The target was the ribonuclease P protein component from Actinomycetes.

Target sequence: MLTRAHRLVNPLDFRRVVRRGDRYSGKYVTVHVLAREGQGGESSSVASIPQARAGFVVSKAVGGAVIRNRVKRRLRALVSTTNLEPGVDIVIRAAPSCSGASFGQLEAELRRLLHKATTS

Starting minibinder sequence: GLSIKELFREALDDASDEDIDMEEFAEILAELFEENPDIDVFLKKAWKYIEKKIDNPDEREDVFYEVMEAADELLQ

The predicted pose of the binder on its target:
């Protein structure tokens, strides 16, 4: 089942995804993916959390805050139109090269990396 | 290498457009880090301070990530 991503806002979940998630790197972005506990099989206390959640990070090496905010908005727009597997948390980190990428380049790379994450 | 305050100060460099005293910010983060040996407790308190000082939610996330990376570097 494909769902729209919710914003990942809990800082401890953010850290958990970055540290413990599977990492998939491209030229412009790195994607961290972690399946939430309680997903997969038996019911659990958290089994009713269906939507994917996404957080976005832009490294300071990309540039100043104005540049980084622009990059983050582009990535958020791309993810908001991407169908994601339910029950996963995703953090997308922009590499320094991301500011020079076209929208189409970012879209193609994000689709490729997210596909790798779902095919295990 | 760098002191705890200096590492957080570098992490905060250009992290937000908001008019924030980054030297004071770094000093508070350094104090929080020294007072909280459990890094998850530190990060919870750091996040609350970030929420207090930064209004833009997108900038909060960027600042938090840099603080988290700096804290992880200090623990290595």
């Amino acid at each position: 089942m494909l769902t729209r991503a919710h914003r990942l806002v809990n800082p401890l979940d953010f850290r958990r995804v970055v540290r413990r998630g599977d990492r998939y790197s491209g030229k412009y972005v790195t994607v961290h993916v972690l399946a939430r506990e309680g997903q997969g099989g038996e019911s659990s206390s958290v089994a009713s959390i269906p939507q994917a959640r996404a957080g976005f990070v832009v490294s300071k090496a990309v540039g100043g805050a104005v540049i980084r905010n622009r990059v983050k908005r582009r990535l958020r727009a791309l993810v908001s139109t991407t169908n994601l597997e339910p029950g996963v948390d995703i953090v997308i980190r922009a590499a320094p090269s991301c500011s020079g990428a076209s929208f189409g380049q970012l879209e193609a790379e994000l689709r490729r990396l997210l596909h790798k994450a779902t095919t295990s | 290498g760098l002191s705890i305050k200096e590492l957080f100060r570098e992490a905060l460099d250009d992290a937000s457009d908001e008019d924030i005293d980054m030297e004071e910010f770094a000093e508070i983060l350094a104090e929080l880090f020294e007072e909280n040996p459990d890094i998850d407790v530190f990060l919870k308190k750091a996040w609350k301070y970030i929420e207090k000082k930064i209004d833009n939610p997108d900038e909060r996330e960027d600042v938090f990530y840099e603080v988290m990376e700096a804290a992880d570097e200090l623990l290595q």

All structures here were computer models, and their effects on binding were predicted from those models rather than measured.

## Trial 1: Y65Q

Y65Q, in the binder's fourth helix, ranked worse than the starting design. It exchanged an aromatic ring for a smaller polar amide. Neither sequence could be placed reliably on the target, so no contact explained the decline.

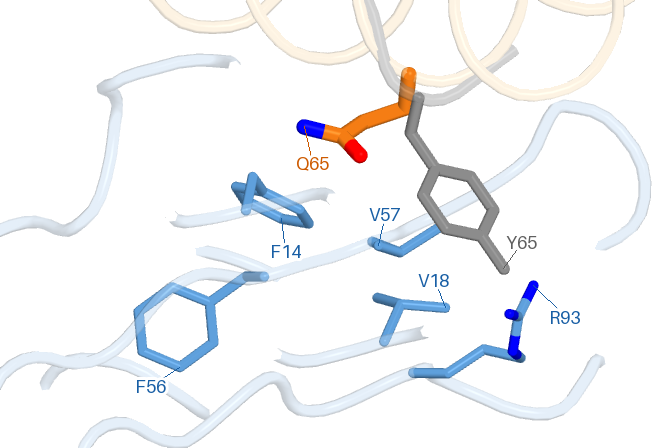
Y65Q near target Phe14, Val18, Val57 and Arg93, with the old side chain gray, the new one orange and target residues blue. The close-ups each come from a single predicted structure, whose polar contacts are dashed; the description keeps to bonds found in a majority of the models.

## Trial 2: D17E

The loop substitution D17E left the ranking essentially unchanged. It lengthened the side chain while preserving its negative charge. The binding arrangement stayed uncertain, and Asp17 was retained.

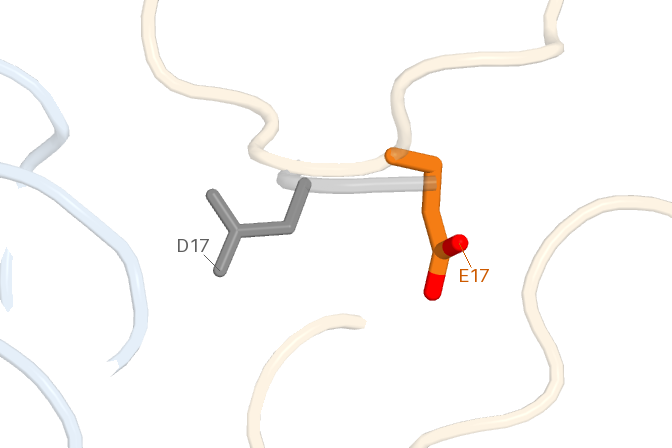
D17E, with the old binder overlaid on the new pose and no target residue near enough to draw.

## Trial 3: D58L and E66T

Together, D58L and E66T were expected to hurt binding. Each removed a negative charge from the fourth helix, but without a dependable model of the complex, neither could be tied to a lost contact.

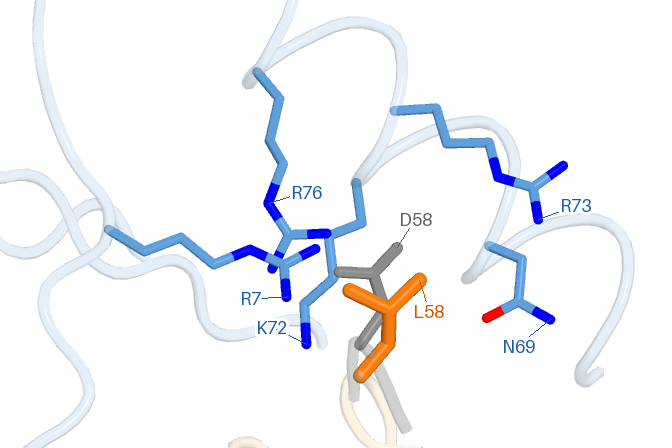
D58L near target Arg7, Lys72 and Arg76.

## Trial 4: L43K

L43K was predicted to weaken binding. It put a charge in place of a hydrophobic side chain in the third helix. Nonpolar character may have mattered there, although the placement was too uncertain to show why.

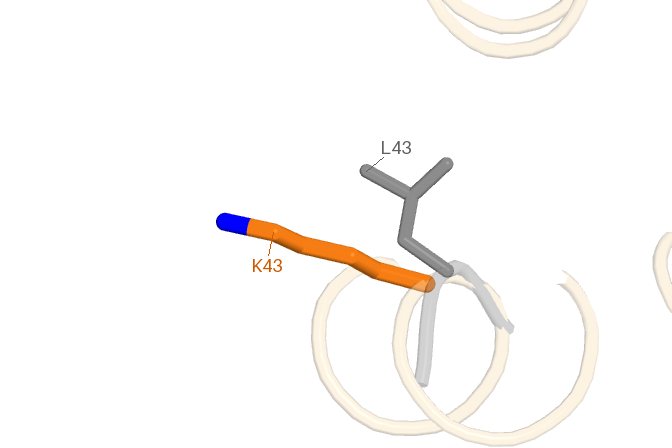
L43K, with the old binder overlaid on the new pose and no target residue within drawing range.

## Trial 5: L43V and M68W

With L43V and M68W, the design ranked worse. A third-helix side chain shrank while a flexible methionine in the fourth helix became a bulky ring system. No trustworthy contacts emerged to separate their effects.

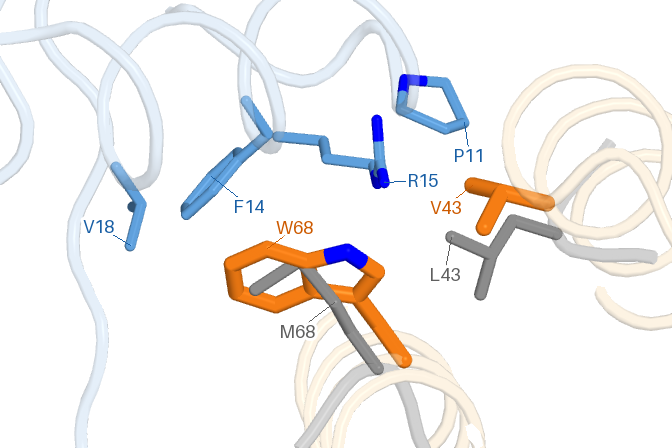
M68W and L43V near target Pro11, Phe14, Arg15 and Val18.

## Trial 6: E61Q and M68R

The modelled interaction got weaker with E61Q and M68R. Both made the fourth helix more positive, which might have suited this arginine-rich target poorly, but the docking remained unresolved.

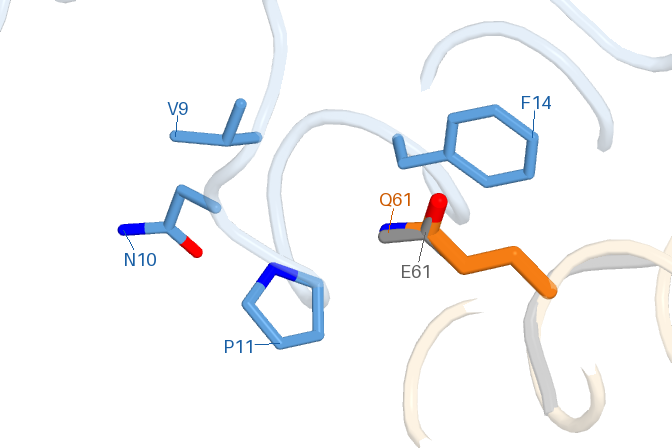
E61Q near target Val9, Pro11 and Phe14, with the old binder overlaid on the new pose.

## Trial 7: P57K and E61N

P57K and E61N, both in the fourth helix, made no appreciable difference to the ranking. This variant did settle into a defined position, with Asn61 against target Phe14 and Lys57 lacking a consistent partner. The starting sequence nevertheless remained the working design.

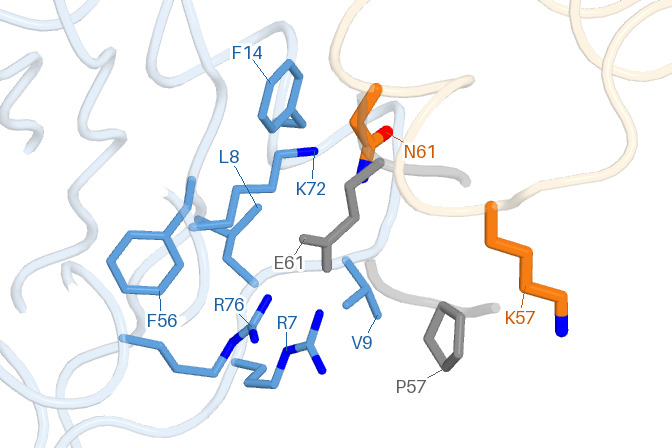
E61N and P57K near target Arg7, Phe14, Lys72 and Arg76.

## Trial 8: D58H and Y65R

Combining D58H and Y65R was predicted to weaken binding. The fourth helix lost an acid and traded its tyrosine for a positive charge. With no reliable placement before or after, the cause stayed unclear.

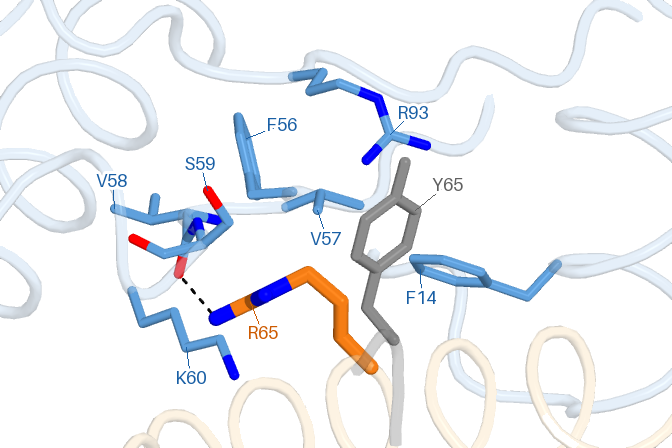
Y65R near target Phe14, Val57, Lys60 and Arg93.

## Trial 9: D17S and F64L

D17S and F64L greatly improved the modelled interface, and the pair entered the working design. The binder now had a well-defined position, in which Leu64 on the fourth helix nestled against target Pro11 and Phe14. Loop residue Ser17 made no lasting contact. Leucine plausibly fitted this nonpolar patch better than a rigid ring, although this trial alone could not apportion the credit.

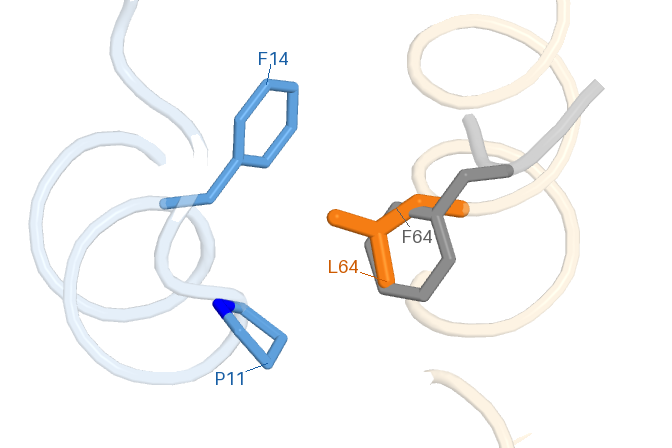
F64L beside target Pro11 and Phe14.

## Trial 10: I39R and E66D

I39R with E66D ranked far worse than the working design. Ile39, in the third helix, had leaned on target Arg15, while Glu66 had only grazed target Ser59. The variant lost its reliable placement. Repulsion between Arg39 and Arg15 was a plausible cause, but shortening the acid at 66 could also have contributed.

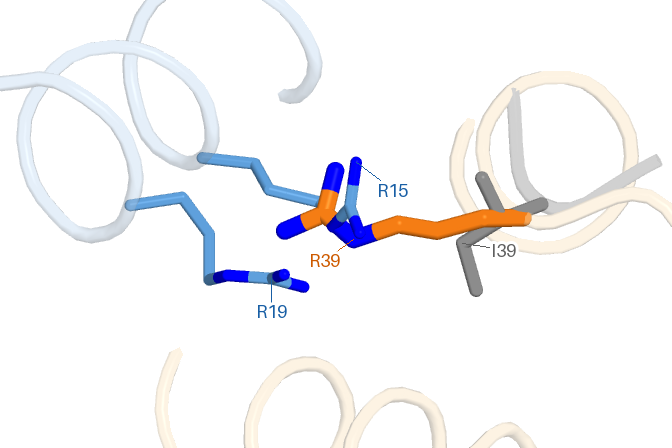
I39R near target Arg15 and Arg19, with the variant overlaid on the earlier design's pose.

## Trial 11: I39Q and M68Y

The modelled interface deteriorated sharply with I39Q and M68Y. Ile39 and Met68 had both rested against target Arg15, with Met68 also reaching Val18, and the variant no longer docked convincingly. An arginine's hydrocarbon stem offers nonpolar surface, which a polar amide or a stiff ring may have covered less well.

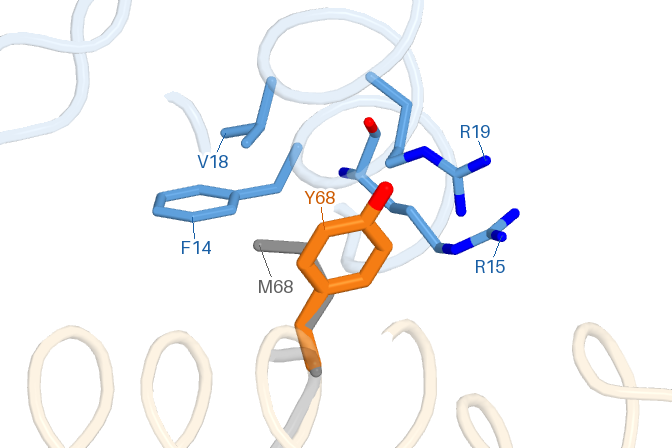
M68Y near target Phe14, Arg15, Val18 and Arg19, with the variant overlaid on the earlier design's pose.

## Trial 12: E66Y

E66Y was predicted to strengthen binding and was carried forward. Where the fourth-helix glutamate had just brushed Ser59 in a target loop, tyrosine lay against it. The broad ring probably supplied more contact surface.

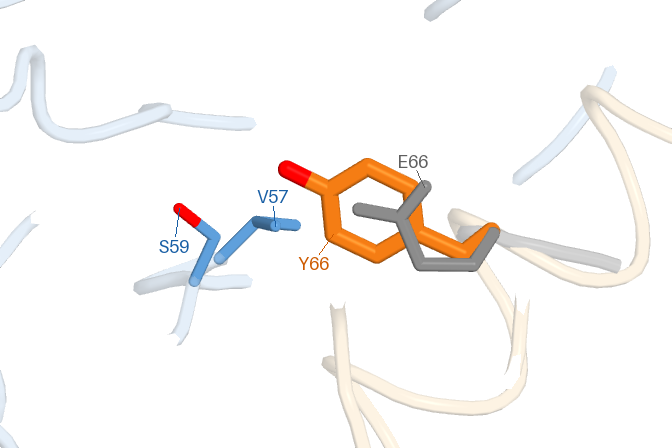
E66Y beside target Val57 and Ser59.

## Trial 13: D13S and L64V

D13S and L64V made the modelled interaction much weaker. Position 13, in the first helix, stayed marginally in touch with target Lys60, and Val64 still met Pro11 and Phe14. Elsewhere, Leu43 gained contact with target Pro11, but Asp62, Tyr65 and Tyr66 lost their packing against target Val58, Val18 and Ser59, respectively. The shorter valine may have shifted the fourth helix, though its effect was not isolated.

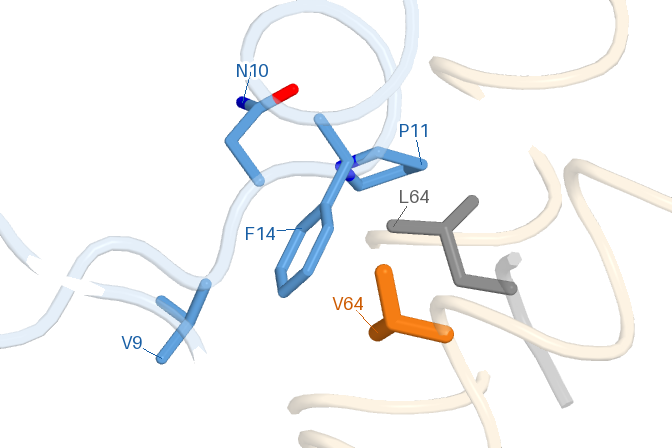
L64V near target Val9, Pro11 and Phe14.

## Trial 14: L64F and L75A

L64F together with L75A was expected to hurt binding badly. The restored phenylalanine touched target Pro11 and Phe14 as leucine had, and position 75, farther along the same helix, had no stable partner in either form. Binder Asp40 even gained a salt bridge to target Arg15. These contacts did not explain the loss, although it fitted a preference for leucine at 64.

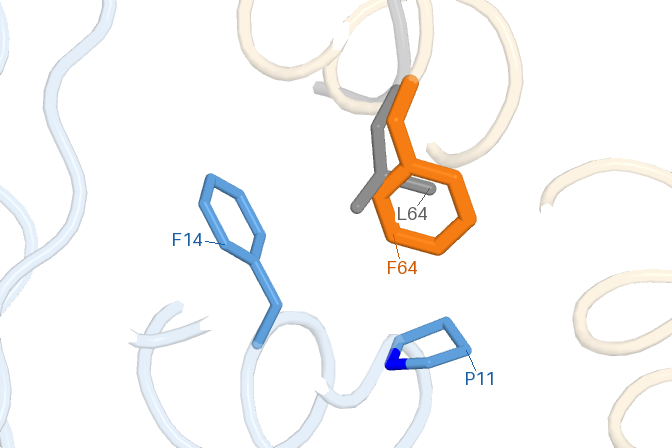
L64F beside target Pro11 and Phe14.

## Trial 15: S17D

Reverting the loop with S17D left predicted binding about level, so Ser17 stayed. Unlike serine, Asp17 lay against target Lys60 and formed salt bridges with Lys60 and Arg68, while Tyr66 gained a hydrogen bond to target Ser59. Exposed charge pairs often yield little because they compete with water. The harmless reversal also pointed to F64L as the main source of the gain in trial 9.

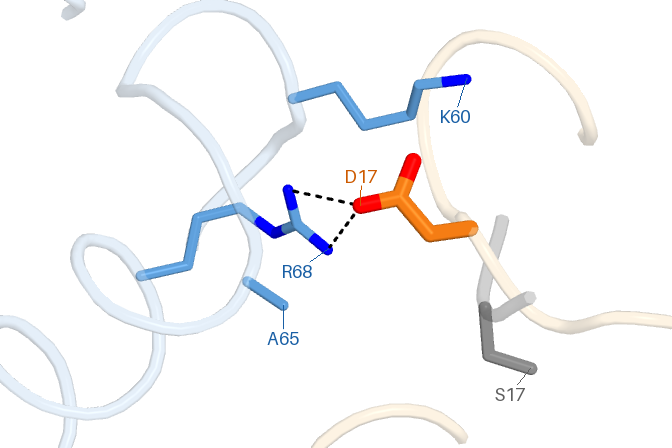
S17D near target Lys60, Ala65 and Arg68.

## Trial 16: L64Y

On its own, L64Y ranked far worse. Tyrosine kept the contacts with target Pro11 and Phe14 and added a hydrogen bond to the Pro11 backbone, and binder Asp40 again paired with target Arg15. Since the variants carrying valine, phenylalanine and tyrosine all fell well behind leucine, side-chain shape probably mattered more here than an extra polar bond.

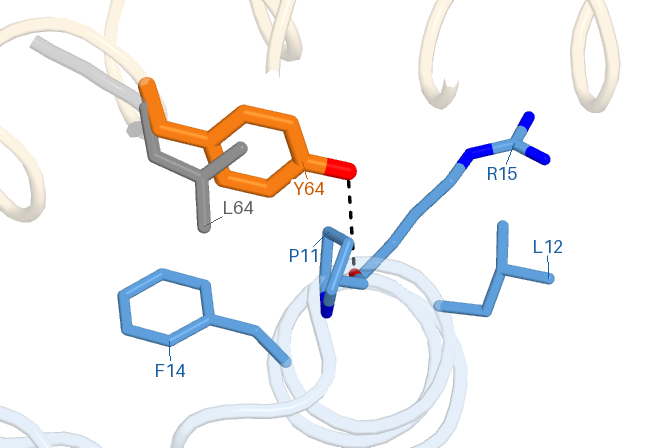
L64Y near target Pro11, Leu12, Phe14 and Arg15.

## Trial 17: W47I

W47I was predicted to weaken binding severely. Trp47, in the third helix, had covered target Pro11, and with isoleucine the binder's position became uncertain. Proline stacks favorably on aromatic rings, so the flat indole likely provided something a smaller aliphatic group could not.

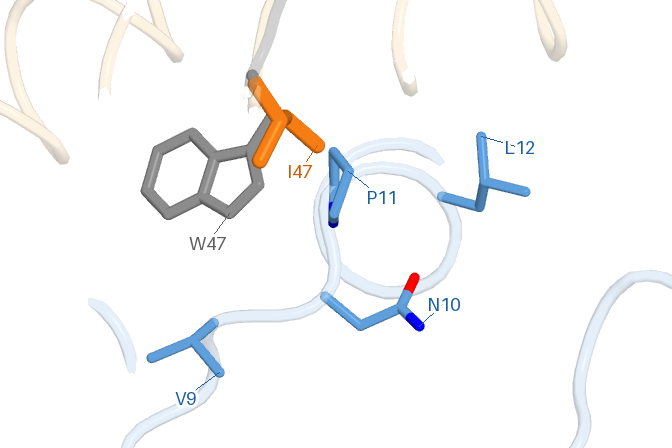
W47I near target Val9, Pro11 and Leu12, with the variant overlaid on the earlier design's pose.

## Trial 18: D13L and D58K

With D13L and D58K, the modelled interface deteriorated greatly. Position 13 still only skimmed target Lys60. Asp58 had formed salt bridges with target Arg7 and Arg76 and rested against Lys72. Lys58 kept the backbone hydrogen bond to Lys72 but lost those bridges and pressed its positive charge close to Arg76. Charge reversal was the likelier cause, though untested alone, and a new bridge from Asp40 to target Arg15 did not compensate.

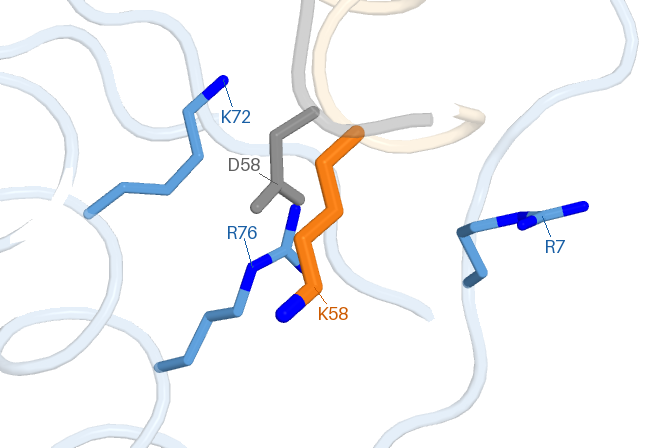
D58K among target Arg7, Lys72 and Arg76.

## Trial 19: D14E and S16D

D14E and S16D were expected to help binding, and both were kept. Glu14, in the first helix, preserved the backbone-to-backbone hydrogen bond with target Lys60 and now also touched and hydrogen-bonded to Ser59. Loop residue Ser16 had hardly reached target Lys60 and Arg68. Asp16 lay against both, engaging Arg68 through a salt bridge and a backbone hydrogen bond. Binder Tyr66 also gained contact with target Val57. Longer reach and complementary charge could each have contributed.

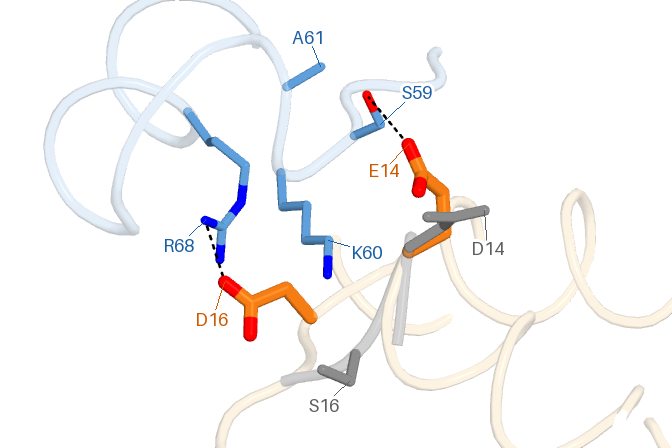
S16D and D14E near target Ser59, Lys60, Ala61 and Arg68.

## What the target wants from a binder

The best design overall carried D14E, S16D, D17S, F64L and E66Y. It ranked far better than the start and had a confidently predicted interface.

Final sequence: GLSIKELFREALDEADSEDIDMEEFAEILAELFEENPDIDVFLKKAWKYIEKKIDNPDEREDVLYYVMEAADELLQ

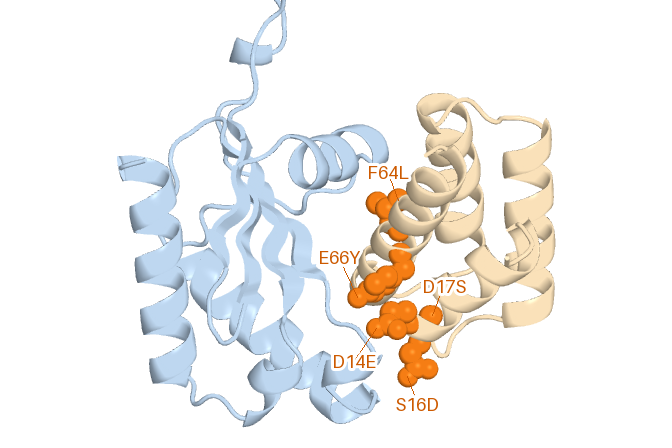
The whole final complex, with the target pale blue, the binder pale orange and side chains that differ from the start as orange spheres.

The predictions favored close nonpolar fit along the target helix running from Pro11 to Val18. The clearest preferences were leucine at binder position 64, against Pro11 and Phe14, and tryptophan at 47, against Val9 and Pro11. Binder Ile39, Leu43 and Met68 surrounded target Arg15, supporting hydrophobic residues there, although only position 43 was changed alone.

Aromatic residues were favored at the neighboring target strands and loop. Binder Tyr65 touched Phe14, Val18 and Val57 and hydrogen-bonded to Arg93, while Tyr66 covered Val57 and Ser59.

Around these contacts, the models placed binder acids opposite target bases: Asp58 with Arg7 and Arg76, Glu61 with Arg7 and Lys72, Asp62 with Lys72, Asp72 with Arg15 and Arg19, and Asp16 with Arg68. Binder Glu14 added hydrogen bonds at Ser59 and Lys60. None of these acids was shown to help in isolation.

The predictions argued against aromatic rings at 64, a smaller aliphatic residue at 47, lysine at 43 and glutamine at 65. Paired substitutions more tentatively disfavored valine at 64, bulky rings at 68 and positive charge at 39, 58 or 68. Extra salt bridges and hydrogen bonds did not by themselves ensure stronger predicted binding, so the models favored preserving the nonpolar fit first and matching charge around it.